Side-chain swaps in a minibinder against an archaeal PPC domain-containing protein

The target was a PPC domain-containing protein from Archaea.

Target sequence: MISDIEKNYIVVKLEKGDDVGESISQVLDDYGIFSGLIEYGIGMIRDLEVGYWNGKEYEKAKLQMPGEVVSFHGTISSNEPRLHIHTSVAISDHSVKGGHFFSGTADPLMEIHILRLEEVVLKRELNPNSGLKELTFD

Starting binder sequence: MPPTPEEREALRMEIKALRRAIIRLSDEMAAKARRAGRRNDRENFPPEDLEELASLFRALAEAERRLKQ

This is the structural model for those sequences.
């Protein structure tokens, strides 16, 4: 994994075998990102795990084969869960599958663009009405 | 013992200051790497800078823990 920063824009390249979630978490610590945006990701992910919220729980699906990332974006908050990311990938027949991102491995690579927010503080708080940890401001 | 309202405000101010210090240190580490023509990669971070960063994160975690009491 390699990365660099210009002002509050962080560009990240994940390499083959890098865990996507763990790699992003390391970047958050390396650049002091407590609040931010995942503006986009491109590349390919294998062993992708995504979920669909059915109103009660996440119904998870796994995509073992590498998929071409069509979308990868979300928010970064100061408390757990730090990452709220939605993704979609195209598989070999060009059909697209996606959902709430849980895990995946870059193969052969990913390129991710992150915006660091220095003054706005994003947080996650459980809303008992939805059953979800919803975005709020500190 | 949970923090008082005054203690909670002091902790919030401390947390903000620690986050800003972490941001400033990370920016200085990136600027240092750029001036030296090095990539800003974790494997290239000077050990003394990594130690300072870890110290700030430990202090931040403690302040956050106290705020949640």
């Amino acid at each position: 994994m390699i990365s660099d920063i210009e002002k509050n824009y962080i560009v990240v390249k994940l390499e083959k075998g890098d865990d996507v979630g763990e790699s992003i978490s390391q970047v958050l610590d390396d650049y002091g990102i407590f609040s931010g945006l995942i503006e986009y990701g491109i590349g390919m992910i294998r062993d992708l795990e995504v979920g669909y919220w059915n109103g009660k729980e996440y119904e998870k699906a796994k995509l073992q084969m590498p998929g071409e990332v069509v979308s990868f974006h979300g928010t970064i908050s100061s408390n757990e869960p730090r990452l709220h990311i939605h993704t979609s990938v195209a598989i070999s027949d060009h059909s697209v599958k996606g959902g709430h991102f849980f895990s995946g491995t870059a193969d052969p690579l990913m390129e991710i663009h992150i915006l660091r927010l220095e003054e706005v503080v994003l947080k996650r708080e459980l809303n008992p009405n939805s059953g979800l940890k919803e975005l709020t401001f500190d | 013992m949970p923090p008082t309202p005054e203690e909670r405000e002091a902790l919030r101010m401390e947390i903000k200051a620690l986050r800003r210090a972490i941001i400033r240190l990370s920016d200085e580490m990136a600027a240092k790497a750029r001036r030296a023509g090095r990539r800003n990669d974790r494997e290239n971070f000077p050990p003394e800078d990594l130690e300072e960063l870890a110290s700030l994160f430990r202090a931040l975690a403690e302040a956050e823990r106290r705020l949640k009491q």

All structures and changes in binding described here were predicted by computation, and none was measured.

(1) The first variant carried two swaps in the binder, Asp27 to Ile and Asn40 to His. Asp27, in helix 1, had formed a salt bridge with target Arg116 while lying near the like-charged Glu118. Asn40, in the loop between the helices, had hydrogen-bonded to target Tyr31. Predicted affinity was far lower than for the starting design, which remained the running best. The variant could not be placed on the target with confidence. Losing either polar contact could have been responsible, and the two effects could not be separated.

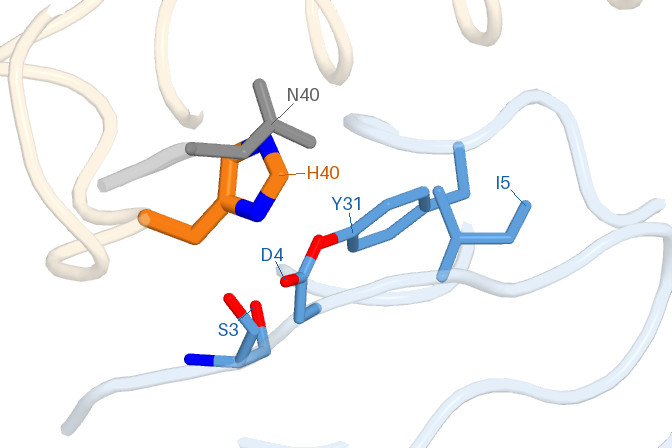
Asn40 to His near target Ser3, Asp4, Ile5 and Tyr31, with the old side chain in gray, the new one in orange and target residues in blue. These views use one predicted model apiece and draw its polar contacts as dashes; a bond that most other predictions lack is treated as absent in the text.

(2) Binder Asp27, the salt-bridge partner of target Arg116, was swapped to His on its own. The result was a far lower predicted affinity, and the swap was discarded. No reliable binding arrangement emerged. Histidine is bulkier than aspartate and mostly uncharged, so the result suggested that a small acid facing Arg116 was worth more than any relief from repulsion by target Glu118.

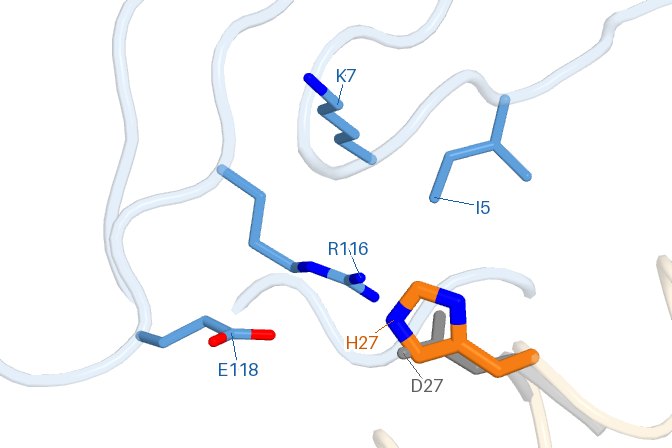
Asp27 to His, with target Ile5, Lys7, Arg116 and Glu118.

(3) The swap Phe57 to Val, in binder helix 2, replaced a ring that had rested against target Asp29 and Phe34. Predicted affinity was lower, and Phe57 was retained. Val57 made no lasting contact with the target. Elsewhere, binder Ser26 lost its hydrogen bond to the backbone of target Tyr31, binder Arg42 came off target Gln26, and binder Arg19 now lay near the like-charged target Lys123. Valine was probably too short to fill the ring's place, allowing the interface to shift.

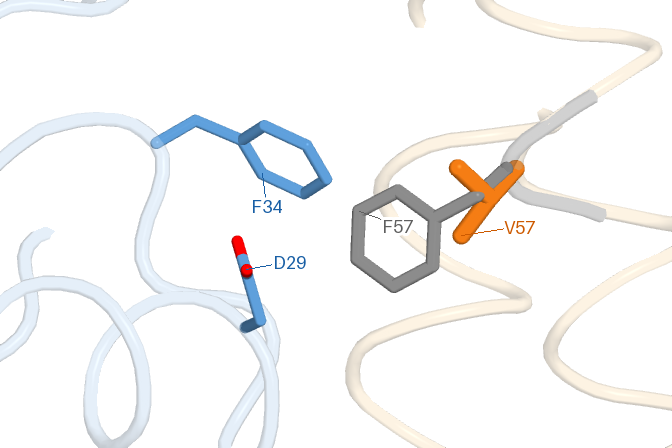
Phe57 to Val beside target Asp29 and Phe34.

(4) This variant combined Asp27 to Ala with Phe45 to Asn. The binder's aspartate had paired with target Arg116, and its loop phenylalanine had lain against target Asp30. The pair gave a far lower predicted affinity and was not kept. The modelled complex was too uncertain for new contacts to be read. Loss of the salt bridge was again a plausible cause, although removal of the loop's aromatic ring may have contributed.

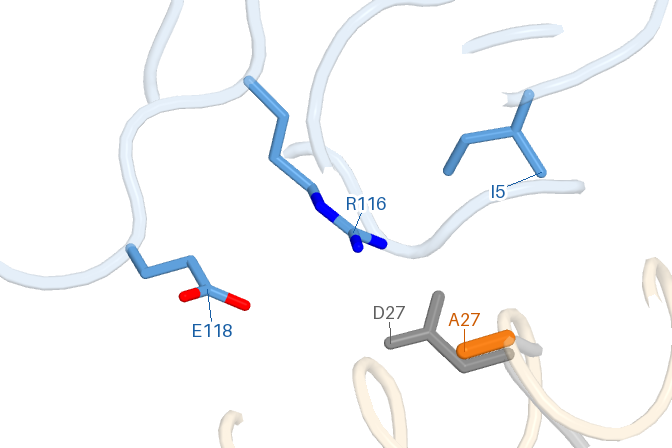
Asp27 to Ala, shown with target Ile5, Arg116 and Glu118.

(5) Two swaps were made in binder helix 1, Arg19 to Leu and Asp27 to Tyr. Arg19 had leaned on target Phe34, while Asp27 had bridged to target Arg116. Predicted affinity again came out far lower, leaving the starting design as the running best. The binder had no dependable position on the target. Tyrosine lacks the negative charge of aspartate, as did the other replacements for Asp27, but the swap at position 19 could also have been harmful.

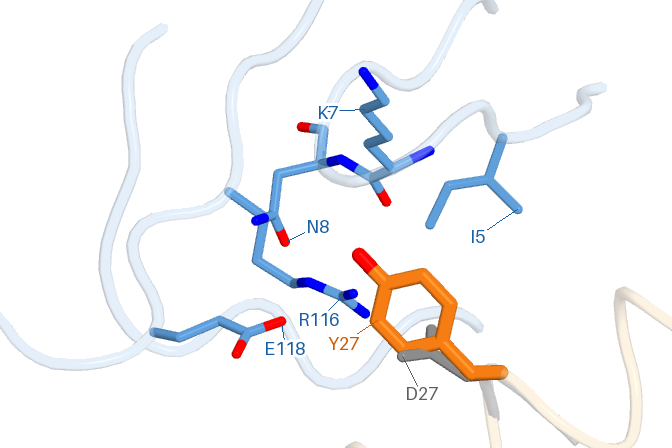
Asp27 to Tyr, overlaid on the earlier design's pose, with target Ile5, Lys7, Asn8, Arg116 and Glu118.

(6) Arg19 to Ile was the only swap in this variant, altering a binder side chain that had touched target Phe34. It was dropped because predicted affinity was far lower. No trustworthy complex was obtained, so contacts could not explain the loss. A hydrophobic residue might seem to suit a phenylalanine neighbor, but the short, branched isoleucine may have lacked the reach or the charge of arginine.

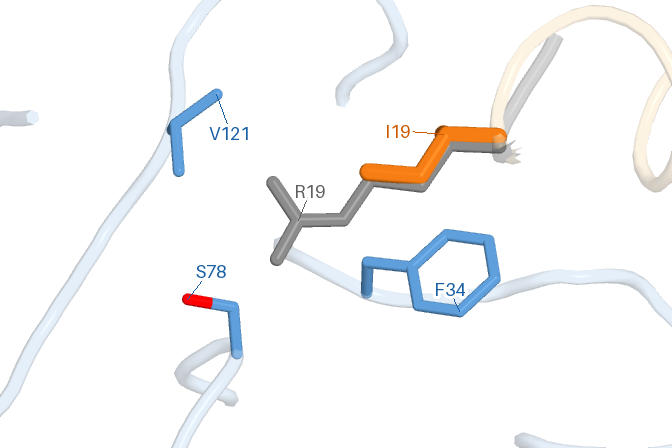
Arg19 to Ile, superimposed on the earlier design's pose, with target Phe34, Ser78 and Val121.

(7) The swap Phe57 to Tyr added a hydroxyl to the binder ring that had contacted target Asp29 and Phe34. Predicted affinity was higher, and this variant became the running best. Tyr57 preserved the packing against both residues and also hydrogen-bonded to the backbone of Asp29. Together with the valine result, this suggested that the site favored a large ring, with the hydroxyl supplying a polar anchor at little cost to the fit.

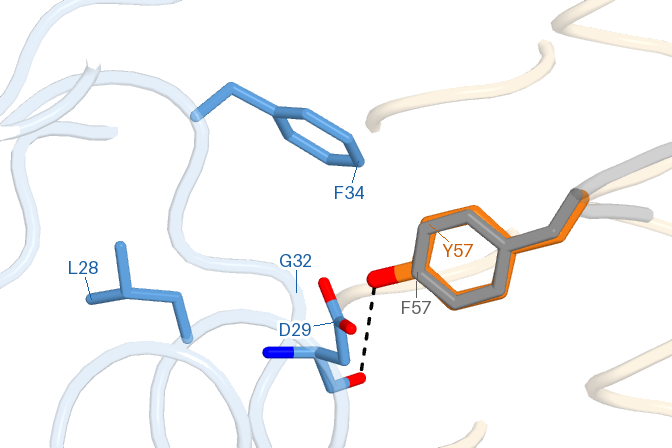
Phe57 to Tyr among target Leu28, Asp29, Gly32 and Phe34.

(8) With Tyr57 in place, binder Arg42 was swapped to Tyr. This loop arginine had lain against target Gln26 and formed a salt bridge with Asp30. The variant had lower predicted affinity than the running best and was set aside. Tyr42 only grazed Gln26 and Asp30. A rigid, neutral ring probably could not replace a flexible, positive side chain beside this acidic part of the target helix.

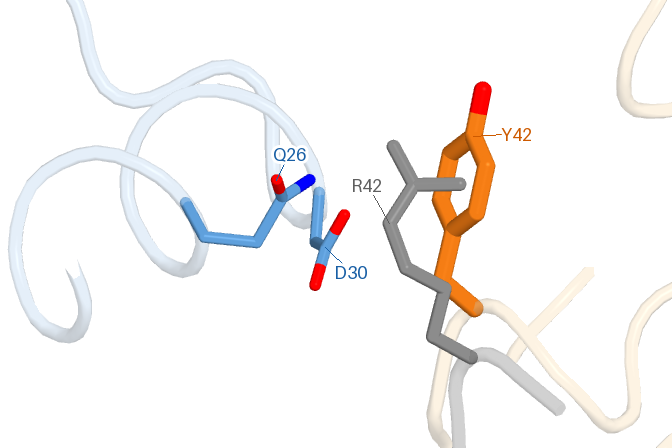
Arg42 to Tyr next to target Gln26 and Asp30.

(9) Ser26 to Ala, in binder helix 1, was paired with Asp41 to Arg, in the loop. In the running best, Ser26 had packed against target Tyr31 and hydrogen-bonded to its backbone and to target Arg116. Asp41 had touched target Ile2. Together the swaps gave higher predicted affinity, and both were carried forward with Tyr57 as the new running best. Ala26 still contacted Tyr31, without the serine's hydrogen bonds, while Arg41 stayed against Ile2 and added a salt bridge to target Glu15. Binder Asn40 exchanged its hydrogen bond to Tyr31 for a backbone-to-backbone one with target Ser3. The new charge pair, the altered loop contact and alanine's preference for helices were all plausible contributors, but neither swap was tested alone.

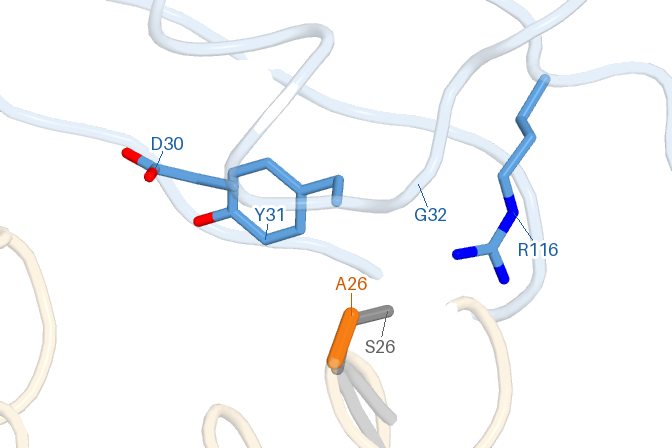
Ser26 to Ala, with target Asp30, Tyr31, Gly32 and Arg116.

(10) The next variant carried Asn40 to Phe and Asp49 to Glu. Binder Asn40 had bonded through its backbone to target Ser3, whereas Asp49, in helix 2, had made no persistent target contact. Predicted affinity was lower, so neither swap was adopted. Phe40 kept the backbone bond and added packing against target Asp30 and Tyr31. Glu49 found no stable partner on the target, and binder Ile23 lost contact with target Arg116. The added packing brought no net benefit, and the contacts did not clearly show why.

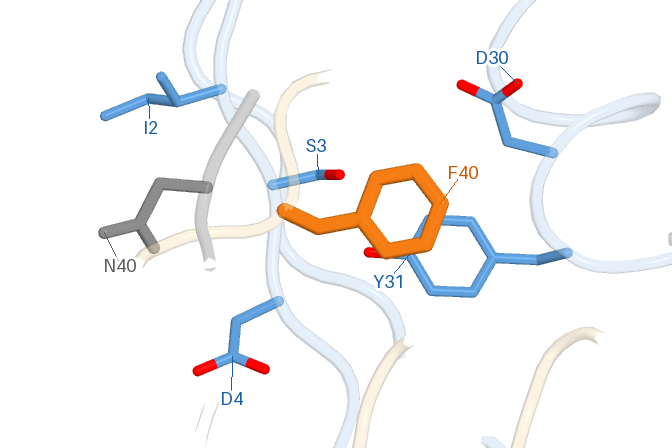
Asn40 to Phe near target Ile2, Ser3, Asp4, Asp30 and Tyr31.

(11) Binder Ile23, which had sat in helix 1 against target Gly32, Arg116 and Glu118, was swapped to Tyr. This left predicted affinity far lower, and the isoleucine stayed. Tyr23 retained those neighbors, reached target Phe34 and hydrogen-bonded to the backbone of target Leu117. Binder Asp27 was also no longer close to the like-charged Glu118. These apparently favorable changes did not account for the outcome. One possibility was that the larger ring crowded a site already well filled by isoleucine.

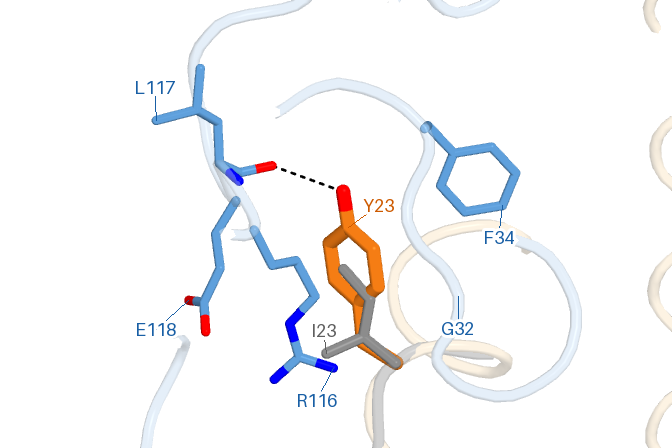
Ile23 to Tyr among target Gly32, Phe34, Arg116, Leu117 and Glu118.

(12) The swap Arg38 to Val changed a binder loop residue that had not consistently touched the target. Predicted affinity was essentially unchanged, and the running best stood. Val38 likewise made no regular contact. Binder Arg42 lost its packing against target Asp30 but kept the salt bridge. Position 38 appeared to matter little to the interface, which would explain its tolerance of a change in both size and charge.

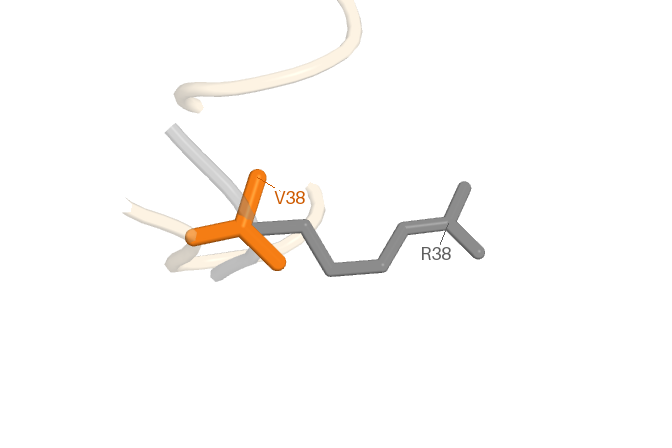
Arg38 to Val, with no target residue near enough to be drawn.

(13) Asn40 to Phe was now combined with Leu53 to Ile. Binder Asn40 had made the backbone bond to target Ser3, and Leu53, in helix 2, had only brushed target Asp29 and Asp30. The combination had lower predicted affinity and was not carried forward. Phe40 again held the backbone bond and lay against target Asp30 and Tyr31, while Ile53 remained as peripheral as the leucine. The resemblance to variant 10 pointed toward the shared phenylalanine, although isoleucine could also have suited the helix less well.

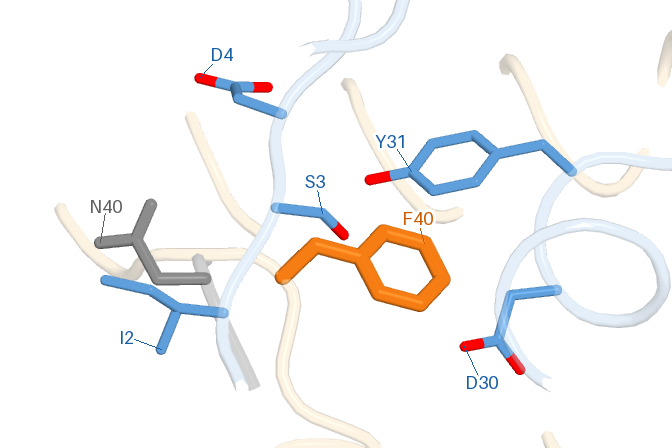
Asn40 to Phe in variant 13, with target Ile2, Ser3, Asp4, Asp30 and Tyr31.

(14) Arg20 to Lys, in binder helix 1, accompanied Asn40 to Phe. Arg20 had formed a salt bridge with target Glu119, and Asn40 had bonded to the backbone of target Ser3. Predicted affinity was lower, and both swaps were discarded. Lys20 made only glancing contact with Glu119, so keeping the positive charge did not preserve the salt bridge. Phe40 made the same contacts as before. Every variant containing it had lost ground, perhaps because asparagine better supports the shape of the loop, but Phe40 was never isolated, and here the missing salt bridge offered another explanation.

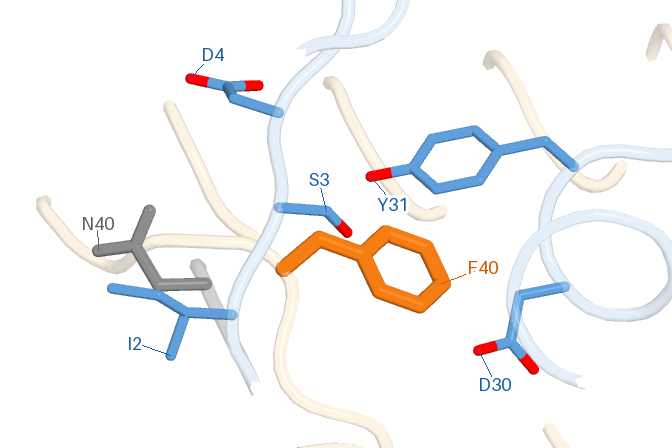
Asn40 to Phe in variant 14, with target Ile2, Ser3, Asp4, Asp30 and Tyr31.

(15) The swap Ala30 to Ile enlarged a residue in binder helix 1 that had scarcely reached target Ile5 and Tyr31. Predicted affinity stayed about level, and Ala30 was retained. Ile30 packed against both target residues. Binder Phe45 also settled against target Asp30, while binder Ile23 lost its contact with target Arg116. The site seemed to have room for a larger side chain, and the gains and losses in packing may have cancelled.

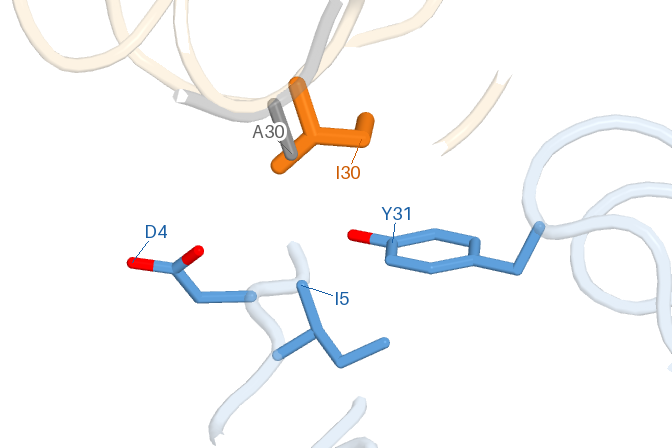
Ala30 to Ile beside target Asp4, Ile5 and Tyr31.

(16) This variant joined Ile23 to Leu with Arg42 to Val. Binder Ile23 had contacted target Gly32, Arg116 and Glu118, and Arg42 had packed against target Gln26 and Asp30, forming a salt bridge with the latter. Predicted affinity was far lower, and the running best was unchanged. Leu23 still met Arg116 and Glu118 but no longer Gly32, and Val42 hardly reached Asp30. The lost salt bridge was a likely contributor, as in variant 8, and a poorer fit at position 23 may have added to the effect.

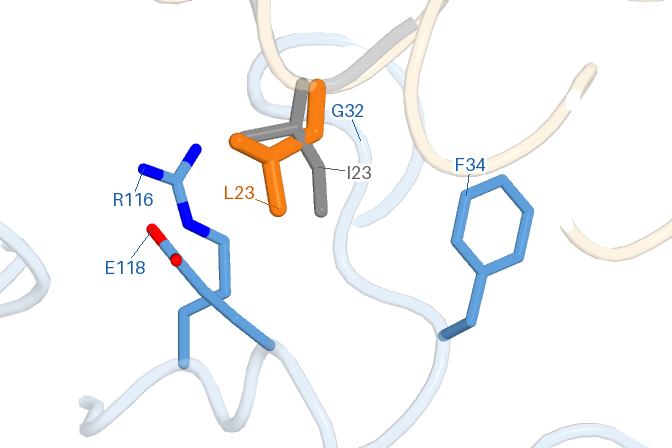
Ile23 to Leu, with target Gly32, Phe34, Arg116 and Glu118.

The best design overall was variant 9, which differed from the start by Ser26 to Ala, Asp41 to Arg and Phe57 to Tyr. Its predicted affinity was far higher than that of the starting design, and its interface was modelled with confidence.

Final binder sequence: MPPTPEEREALRMEIKALRRAIIRLADEMAAKARRAGRRNRRENFPPEDLEELASLYRALAEAERRLKQ

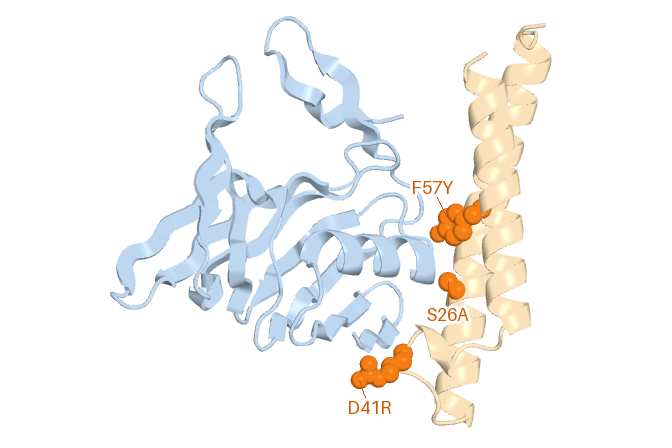
The whole final complex, with the target in pale blue, the binder in pale orange and the side chains that differ from the start as orange spheres.

Against this target, the predictions favored a binder with well-placed charge pairs around closely fitted packing. The most consistent preference was for aspartate at binder position 27, opposite target Arg116, since no variant lacking it could be placed reliably. Long, positive side chains suited the target's acids. The evidence was most direct for binder Arg42 against Asp30, while Arg41 against Glu15 and Arg20 against Glu119 were changed only in paired swaps. Binder Arg34 bridged to target Asp4 and bonded to the backbone of Ile5, but was never varied.

For packing, the predictions favored an aromatic ring at binder position 57, preferably tyrosine, which covered target Phe34 and bonded to the backbone of Asp29. Binder Arg19 and the untested Ile22 and Leu60 completed the group around Phe34. Isoleucine was preferred at position 23, and alanine at 26 served against target Tyr31 when introduced with Arg41. The changes to avoid, by these predictions, were neutral replacements for Asp27 or Arg42, isoleucine at 19, a small side chain at 57, tyrosine at 23 and probably phenylalanine at 40. Extra bulk at positions 23, 30 and 40 added contacts, yet none of those variants had higher predicted affinity.